# Designing a minibinder against a Haloferax oxidase family protein

The starting design is a 71-residue minibinder that rests two helices against its target, a pyridoxamine 5'-phosphate oxidase family protein from Haloferax. All structures and effects on binding described here come from computation, not experiment.

Target sequence: MNTHRTGQEIPSEVEELLTGELVVAHLATCADGRPHSAPLWYRYEDGVVEILTTGVKLANIQKNPHVSISMEQDHDGIPEWMVTIRGTATLVEDEDEIREANTRINRKYGVDDDAWSENVLVRIDVGSVAYRTY

Starting design: MNVEKIKDPKAREVAEKAKKVMLGWVYNSGKSKEGKEEMLERVKKIAEENPEFADLIEELLPEIEEYAKSL

A model of the two together, with the target as the first chain:
């Protein structure tokens, strides 16, 4: 398992995995000692992971911005790669930035640009990365 | 549902399109009530545009709802 930490450039190999074939991310949040995990769509660019979220995930982030998000690919349970990111989440308030991020994520996953436009945008600044290829 | 395994290419294409919208309700709207209503409207439109596959599309809805409950 390889690791990357704050202050080092994220390896291009990791960036290729995060921007390659489509996978679902799993976000871990925690507030009041109560963890939550859920799958969601994401977009990665230049040390930042963008997600659109509501509900428990958003409530937890507002109390505790330290999150983990993981991505992996396998075929029939045979692993091909995994990436786990620890980082700090920030809620985005600018309506134009939210709309643009929503459009980019919708296009990435193949739905109409304007779908679910009321989501809240969260940006996760990458702090550390653990990854493995098989 | 493993829509990738559908043999008829047109049926597979339509099922994949509908499944992406259903998964968007889960993965992008966070399973919100308002997001579900929007998902159902978009799925209904796909079924209207592809009436020969409407039953196939309807078979996916209970599966995505069960999946959403598991999360």
């Amino acid at each position: 398992m390889n690791t990357h930490r704050t202050g080092q450039e994220i390896p291009s190999e990791v960036e290729e995995l995060l921007t390659g074939e489509l996978v679902v991310a799993h976000l871990a949040t925690c507030a009041d000692g109560r963890p939550h995990s859920a799958p969601l769509w994401y977009r990665y660019e230049d040390g930042v992971v963008e997600i659109l979220t509501t509900g428990v995930k958003l409530a937890n982030i507002q109390k505790n911005p330290h999150v983990s998000i993981s991505m992996e690919q396998d075929h029939d349970g045979i692993p091909e790669w995994m990436v786990t990111i620890r980082g700090t989440a920030t809620l985005v308030e600018d309506e134009d930035e939210i709309r643009e991020a929503n459009t980019r994520i919708n296009r990435k996953y193949g739905v109409d640009d304007d779908a679910w436009s009321e989501n809240v945008l969260v940006r996760i600044d990458v702090g550390s990365v653990a990854y493995r290829t098989y | 549902m493993n829509v990738e395994k559908i043999k008829d290419p047109k049926a597979r294409e339509v099922a994949e399109k509908a499944k992406k919208v259903m998964l968007g309700w889960v993965y992008n709207s966070g399973k919100s009530k308002e997001g579900k209503e929007e998902m159902l409207e978009r799925v209904k439109k796909i079924a209207e545009e592809n009436p020969e596959f409407a039953d196939l599309i309807e078979e996916l809805l209970p599966e995505i709802e069960e999946y959403a409950k598991s999360l």

On the binder's first helix, Y27 and N28 lie against the strand region around target W41. On the second, E38 and R42 meet the target loop running from D112 to W116. Each design below alters the working design, meaning the highest-ranked binder so far.

## The edges of the interface

M39W enlarges a second-helix methionine that only grazes target W116. The design ranks lower and is set aside. It cannot be placed on the target with confidence, so poor accommodation of the large ring is only a possible explanation.

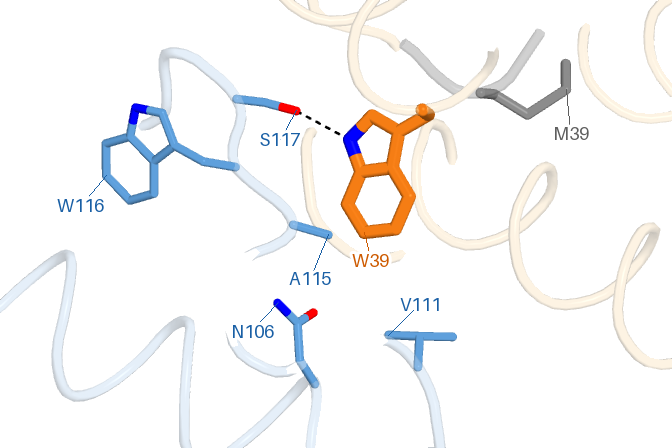
M39W near target V111, A115 and W116, with the old side chain gray, the new one orange and target residues blue. In every panel, a dashed line is a polar contact in that particular model; the text goes by what most predictions agree on, which may be fewer bonds.

W25Y changes a first-helix residue that also just brushes target W116. This is a predicted gain, and Y25 enters the working design. The tyrosine touches W116 as lightly as before, and the backbone of binder S29 loses a hydrogen bond to target T54, so the contacts do not explain the improvement.

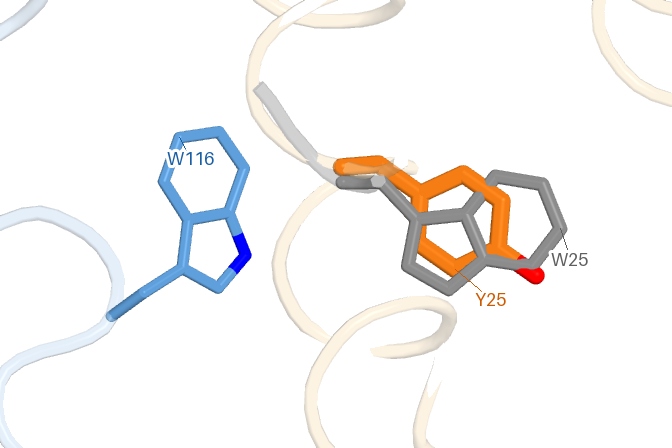
W25Y beside target W116.

L71F replaces the binder's terminal leucine, which rests on target P39. The change is expected to hurt, and leucine stays. F71 lies against target A38 and P39, and its backbone hydrogen-bonds to target H36. Extra contacts evidently do not guarantee a better design.

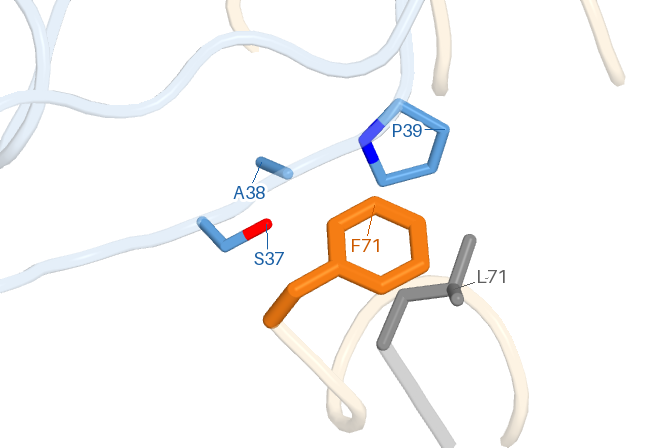
L71F with target S37, A38 and P39.

## The first helix and target W41

K20L and G24Y come together. Binder K20 lies against target G110, while G24 has only glancing contact with target W41 and W116. The pair gives a large predicted loss and is dropped. No reliable binding arrangement emerges. A tyrosine may not fit where glycine lets the helix approach closely, but the leucine could also be responsible.

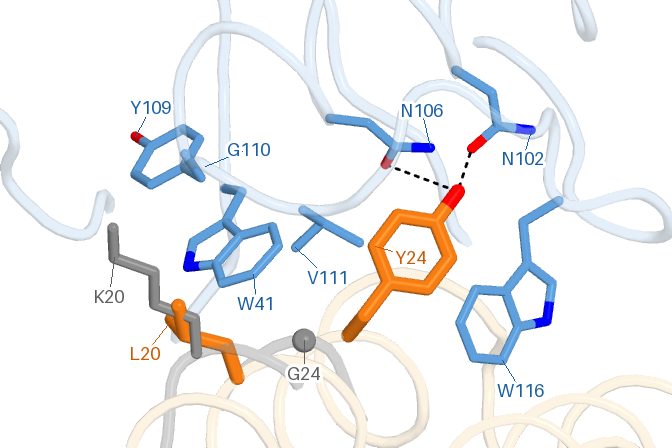
K20L and G24Y among target W41, Y109, G110 and W116.

The next design combines Y27F with L71Q. Binder Y27 sits against target V24, P39, L40 and W41, sharing a backbone-to-backbone hydrogen bond with W41, and binder L71 touches P39. The result is a better predicted binder, and both changes are kept. F27 preserves the tyrosine's contacts, Q71 scarcely reaches P39, and binder V21 eases away from target W116. The hydroxyl seems unnecessary for those contacts, but neither change can be credited alone.

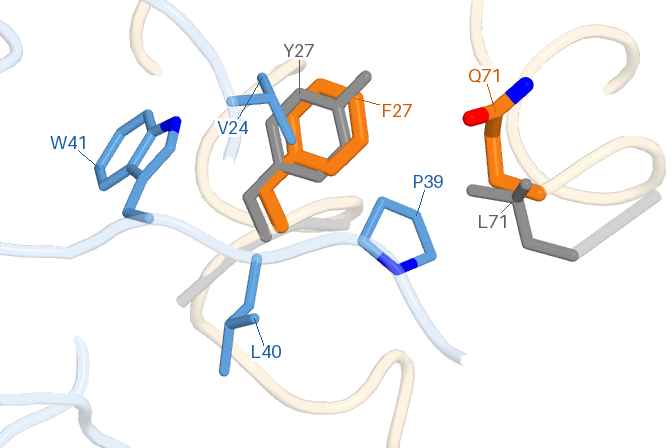
Y27F and L71Q with target V24, P39, L40 and W41.

F27W puts a larger ring on that same target patch of V24, P39, L40 and W41. The design ranks far lower, so F27 remains. The model no longer settles on a convincing complex, suggesting that this nonpolar surface accommodates a single ring better than tryptophan's fused pair.

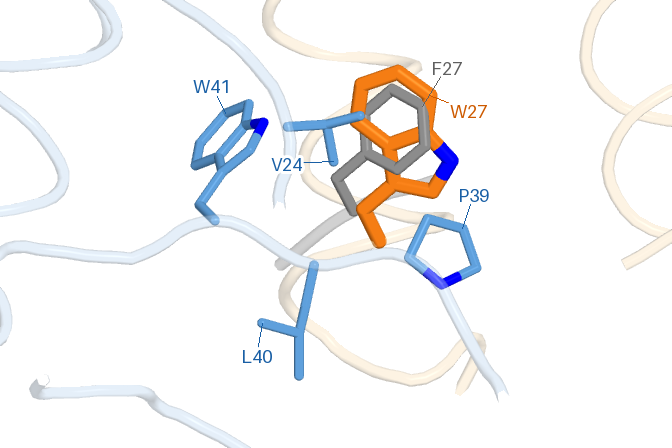
F27W at target V24, P39, L40 and W41.

K20M, Y25F and N28Q are made at once. Beforehand, binder K20 touches target G110, Y25 skims target W116, and N28 leans on target W41 while its backbone hydrogen-bonds to target N119. The combination is predicted to be beneficial and becomes the working design.

M20 now meets target Y109. Q28 retains the asparagine's contacts, adds a hydrogen bond to the W41 backbone and reaches W116. Binder R42 gains contact with target D114, including a hydrogen bond to its backbone, although binder F27 and G35 lose their backbone hydrogen bonds to W41 and W116, respectively. Glutamine's extra reach and methionine's fit against an aromatic ring are plausible contributors, but their effects are not separated here.

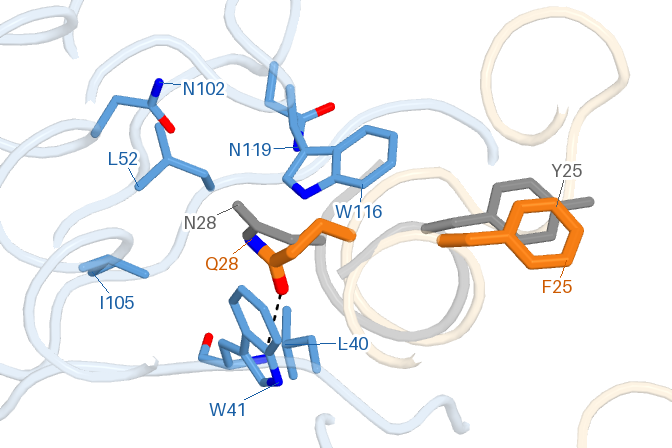
N28Q and Y25F near target W41, W116 and N119.

## The acidic loop and target W116

V21I is paired with R42Y. Binder V21 lightly touches target V111 and W116. Binder R42 forms salt bridges with target D112 and D114, hydrogen-bonds to the D114 backbone and lies along D114 and A115. This is a much poorer predicted binder, and neither change is kept. I21 fits more closely against V111 and W116, while Y42 contacts D112 and A115 and hydrogen-bonds to D114. The salt bridges are gone, making the lost positive charge the likelier cause.

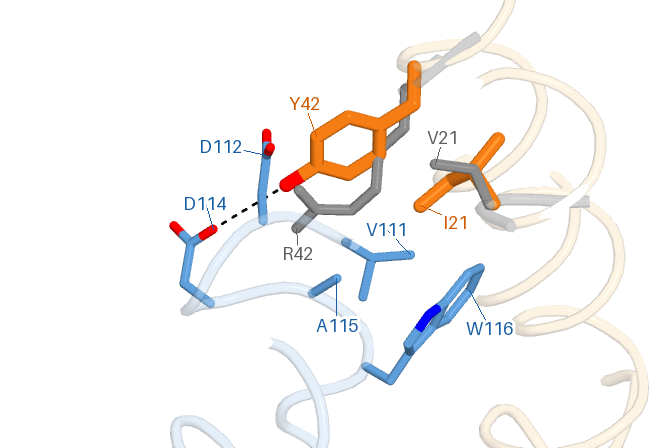
V21I and R42Y with target V111, D112, D114, A115 and W116.

Q28I and S29V introduce branched, nonpolar side chains. Binder Q28 links target W41, W116 and N119, and S29 sits against W116. The design ranks far lower and is discarded. Its position on the target is uncertain. Isoleucine cannot supply glutamine's side-chain hydrogen bond, and valine may crowd the serine's site, so either could contribute.

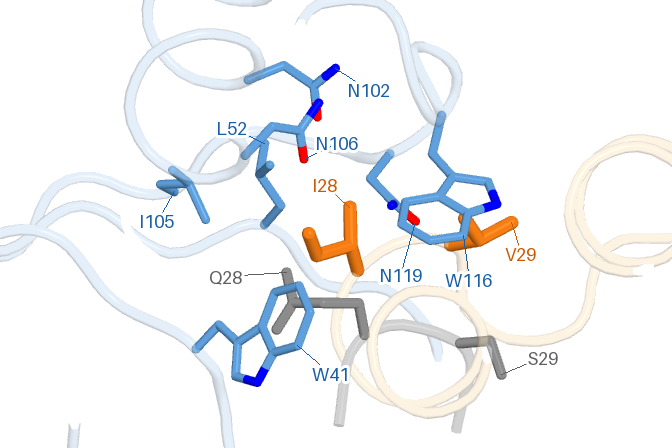
Q28I and S29V near target W41, L52, W116 and N119.

S29K alone lengthens the small residue beside target W116. It is predicted to be strongly deleterious, and serine stays. K29 still contacts W116, so the contacts offer no clear cause. A preference for a small side chain would fit both this result and the design containing V29.

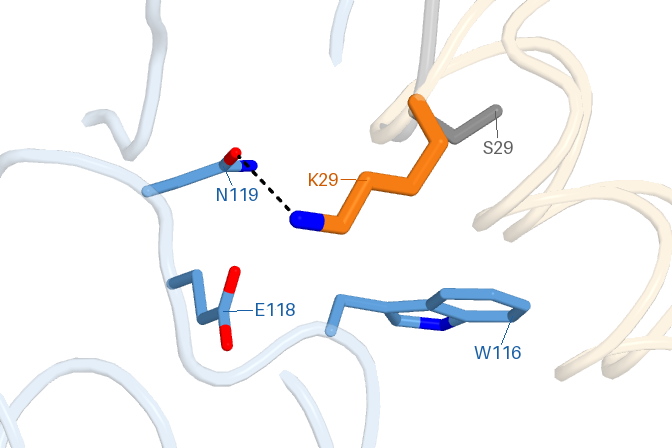
S29K with target W116, E118 and N119.

## Across both helices and the tail

L23A and Q71M alter two peripheral binder residues, which graze target W41 and P39, respectively. The outcome is a predicted loss, and both are left behind. A23 still brushes W41, while M71 makes no lasting contact with the target. These small differences do not reveal which change is costly.

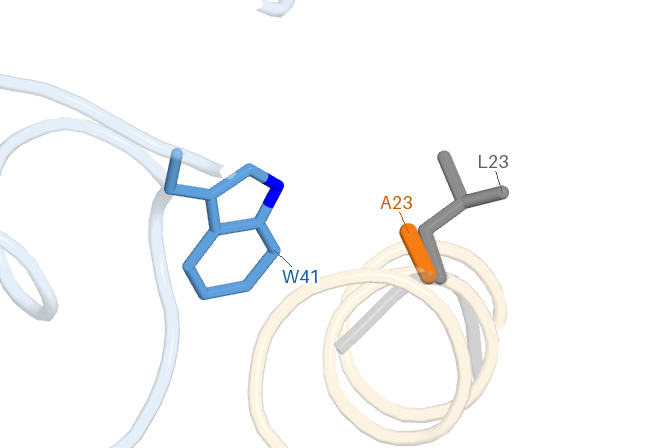
L23A beside target W41.

R42Y now appears by itself, replacing the arginine that pairs with target D112 and D114. The predicted loss is large, and R42 is retained. Tyrosine again touches target D112 and A115 and hydrogen-bonds to D114. R42Y is thus damaging without V21I, most likely because a neutral ring cannot replace a positive charge beside two carboxylates.

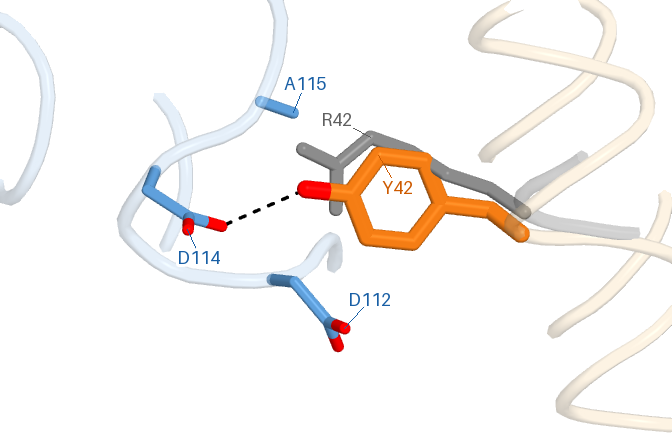
R42Y with target D112, D114 and A115.

F27Y restores the hydroxyl to the ring lying on target V24, P39, L40 and W41. The design ranks higher, and Y27 is carried forward. Its contacts are the same, leaving the gain unexplained. The earlier success of Y27F with L71Q may have come from L71Q, or the preference at position 27 may have shifted as its neighbors changed.

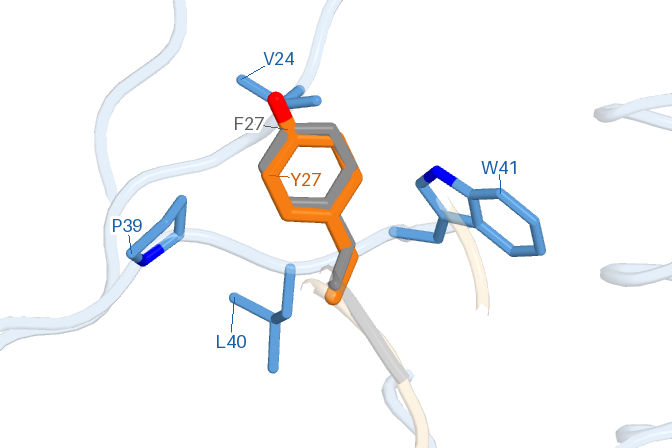
F27Y against target V24, P39, L40 and W41.

Q28D replaces the glutamine that hydrogen-bonds to the backbone of target W41 and nestles against W41 and W116. It is expected to hurt badly and is not adopted. No dependable complex is predicted. Aspartate is shorter, negatively charged and lacks a side-chain hydrogen-bond donor, so it probably cannot reproduce glutamine's interactions between the tryptophans.

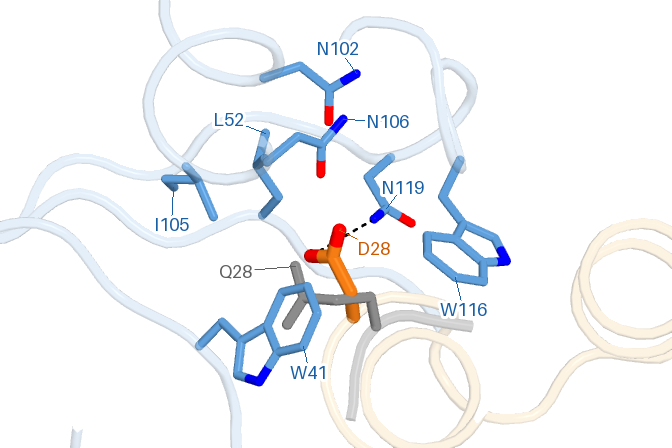
Q28D among target W41, L52, W116 and N119.

M39F places an aromatic ring where methionine makes marginal contact with target W116. It gives a poorer predicted binder, so M39 stays. F39 hardly reaches W116 either, although binder F25 now sits more firmly against it. The contacts show no obvious penalty, but together with M39W the result suggests that this position prefers a flexible chain to a rigid ring.

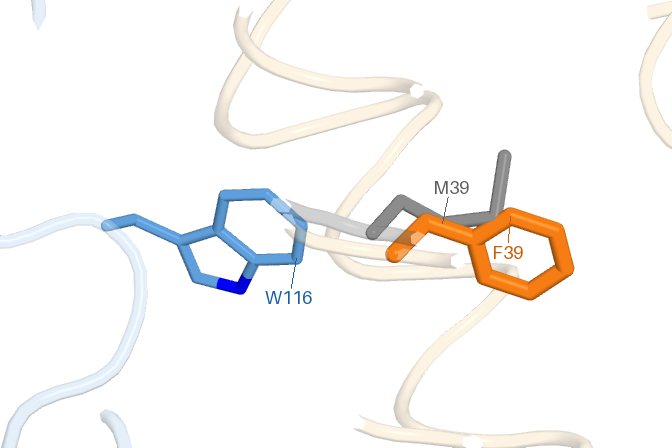
M39F beside target W116.

M20A trims the methionine that rests against target Y109. The design ranks lower, and M20 is kept. A20 touches target G110 instead, and binder F25 again gains contact with target W116. Losing the Y109 contact is the likely cost, which supports a useful role for methionine's long, nonpolar side chain.

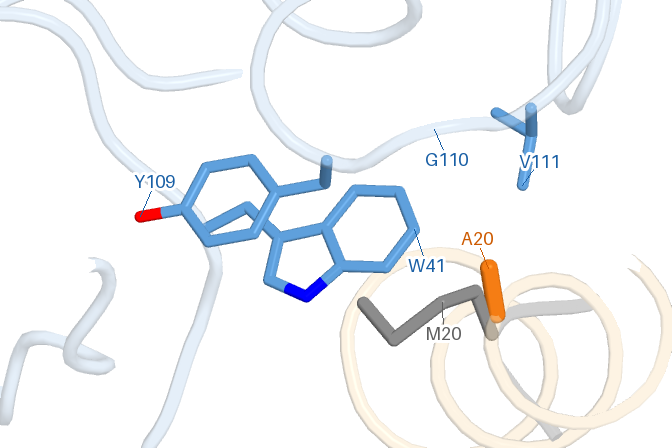
M20A near target W41, Y109, G110 and V111.

## The whole interface

The best design overall is the one produced by F27Y, and it is a far better predicted binder than the start. It carries K20M, W25F, N28Q and L71Q, with the original tyrosine back at position 27. Its interface is modelled with confidence.

Final design: MNVEKIKDPKAREVAEKAKMVMLGFVYQSGKSKEGKEEMLERVKKIAEENPEFADLIEELLPEIEEYAKSQ

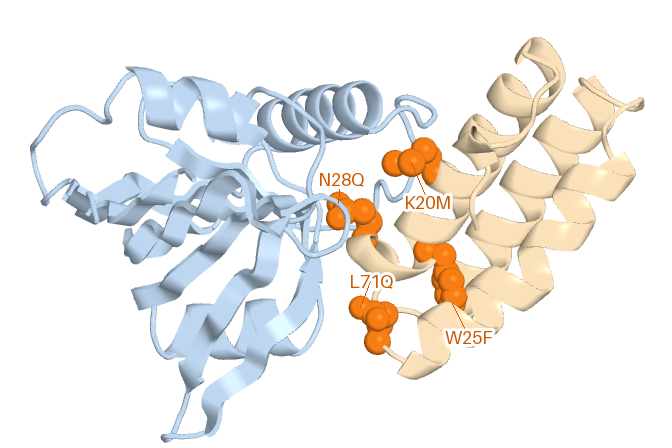
The final complex, with the target pale blue, the binder pale orange and side chains that differ from the start shown as orange spheres.

On the binder's first helix, the predictions favor a single aromatic ring at position 27, preferably tyrosine in the final setting, against target V24, P39, L40 and W41. They favor glutamine at 28 to reach the backbone of target W41 while touching W116, a small serine at 29 beside W116, and methionine at 20 against target Y109.

On the second helix, they favor a positively charged arginine at 42, facing target D112 and D114. Binder K45 also forms a salt bridge with D112, and binder E38 lies against target W116 and hydrogen-bonds to its backbone, though neither position was varied.

The predictions argue against tryptophan at binder position 27, aspartate at 28, lysine at 29, alanine at 20, tyrosine at 42, bulky rings at 39 and phenylalanine at 71. Overall, they reward side chains whose reach and charge suit the target more than added bulk.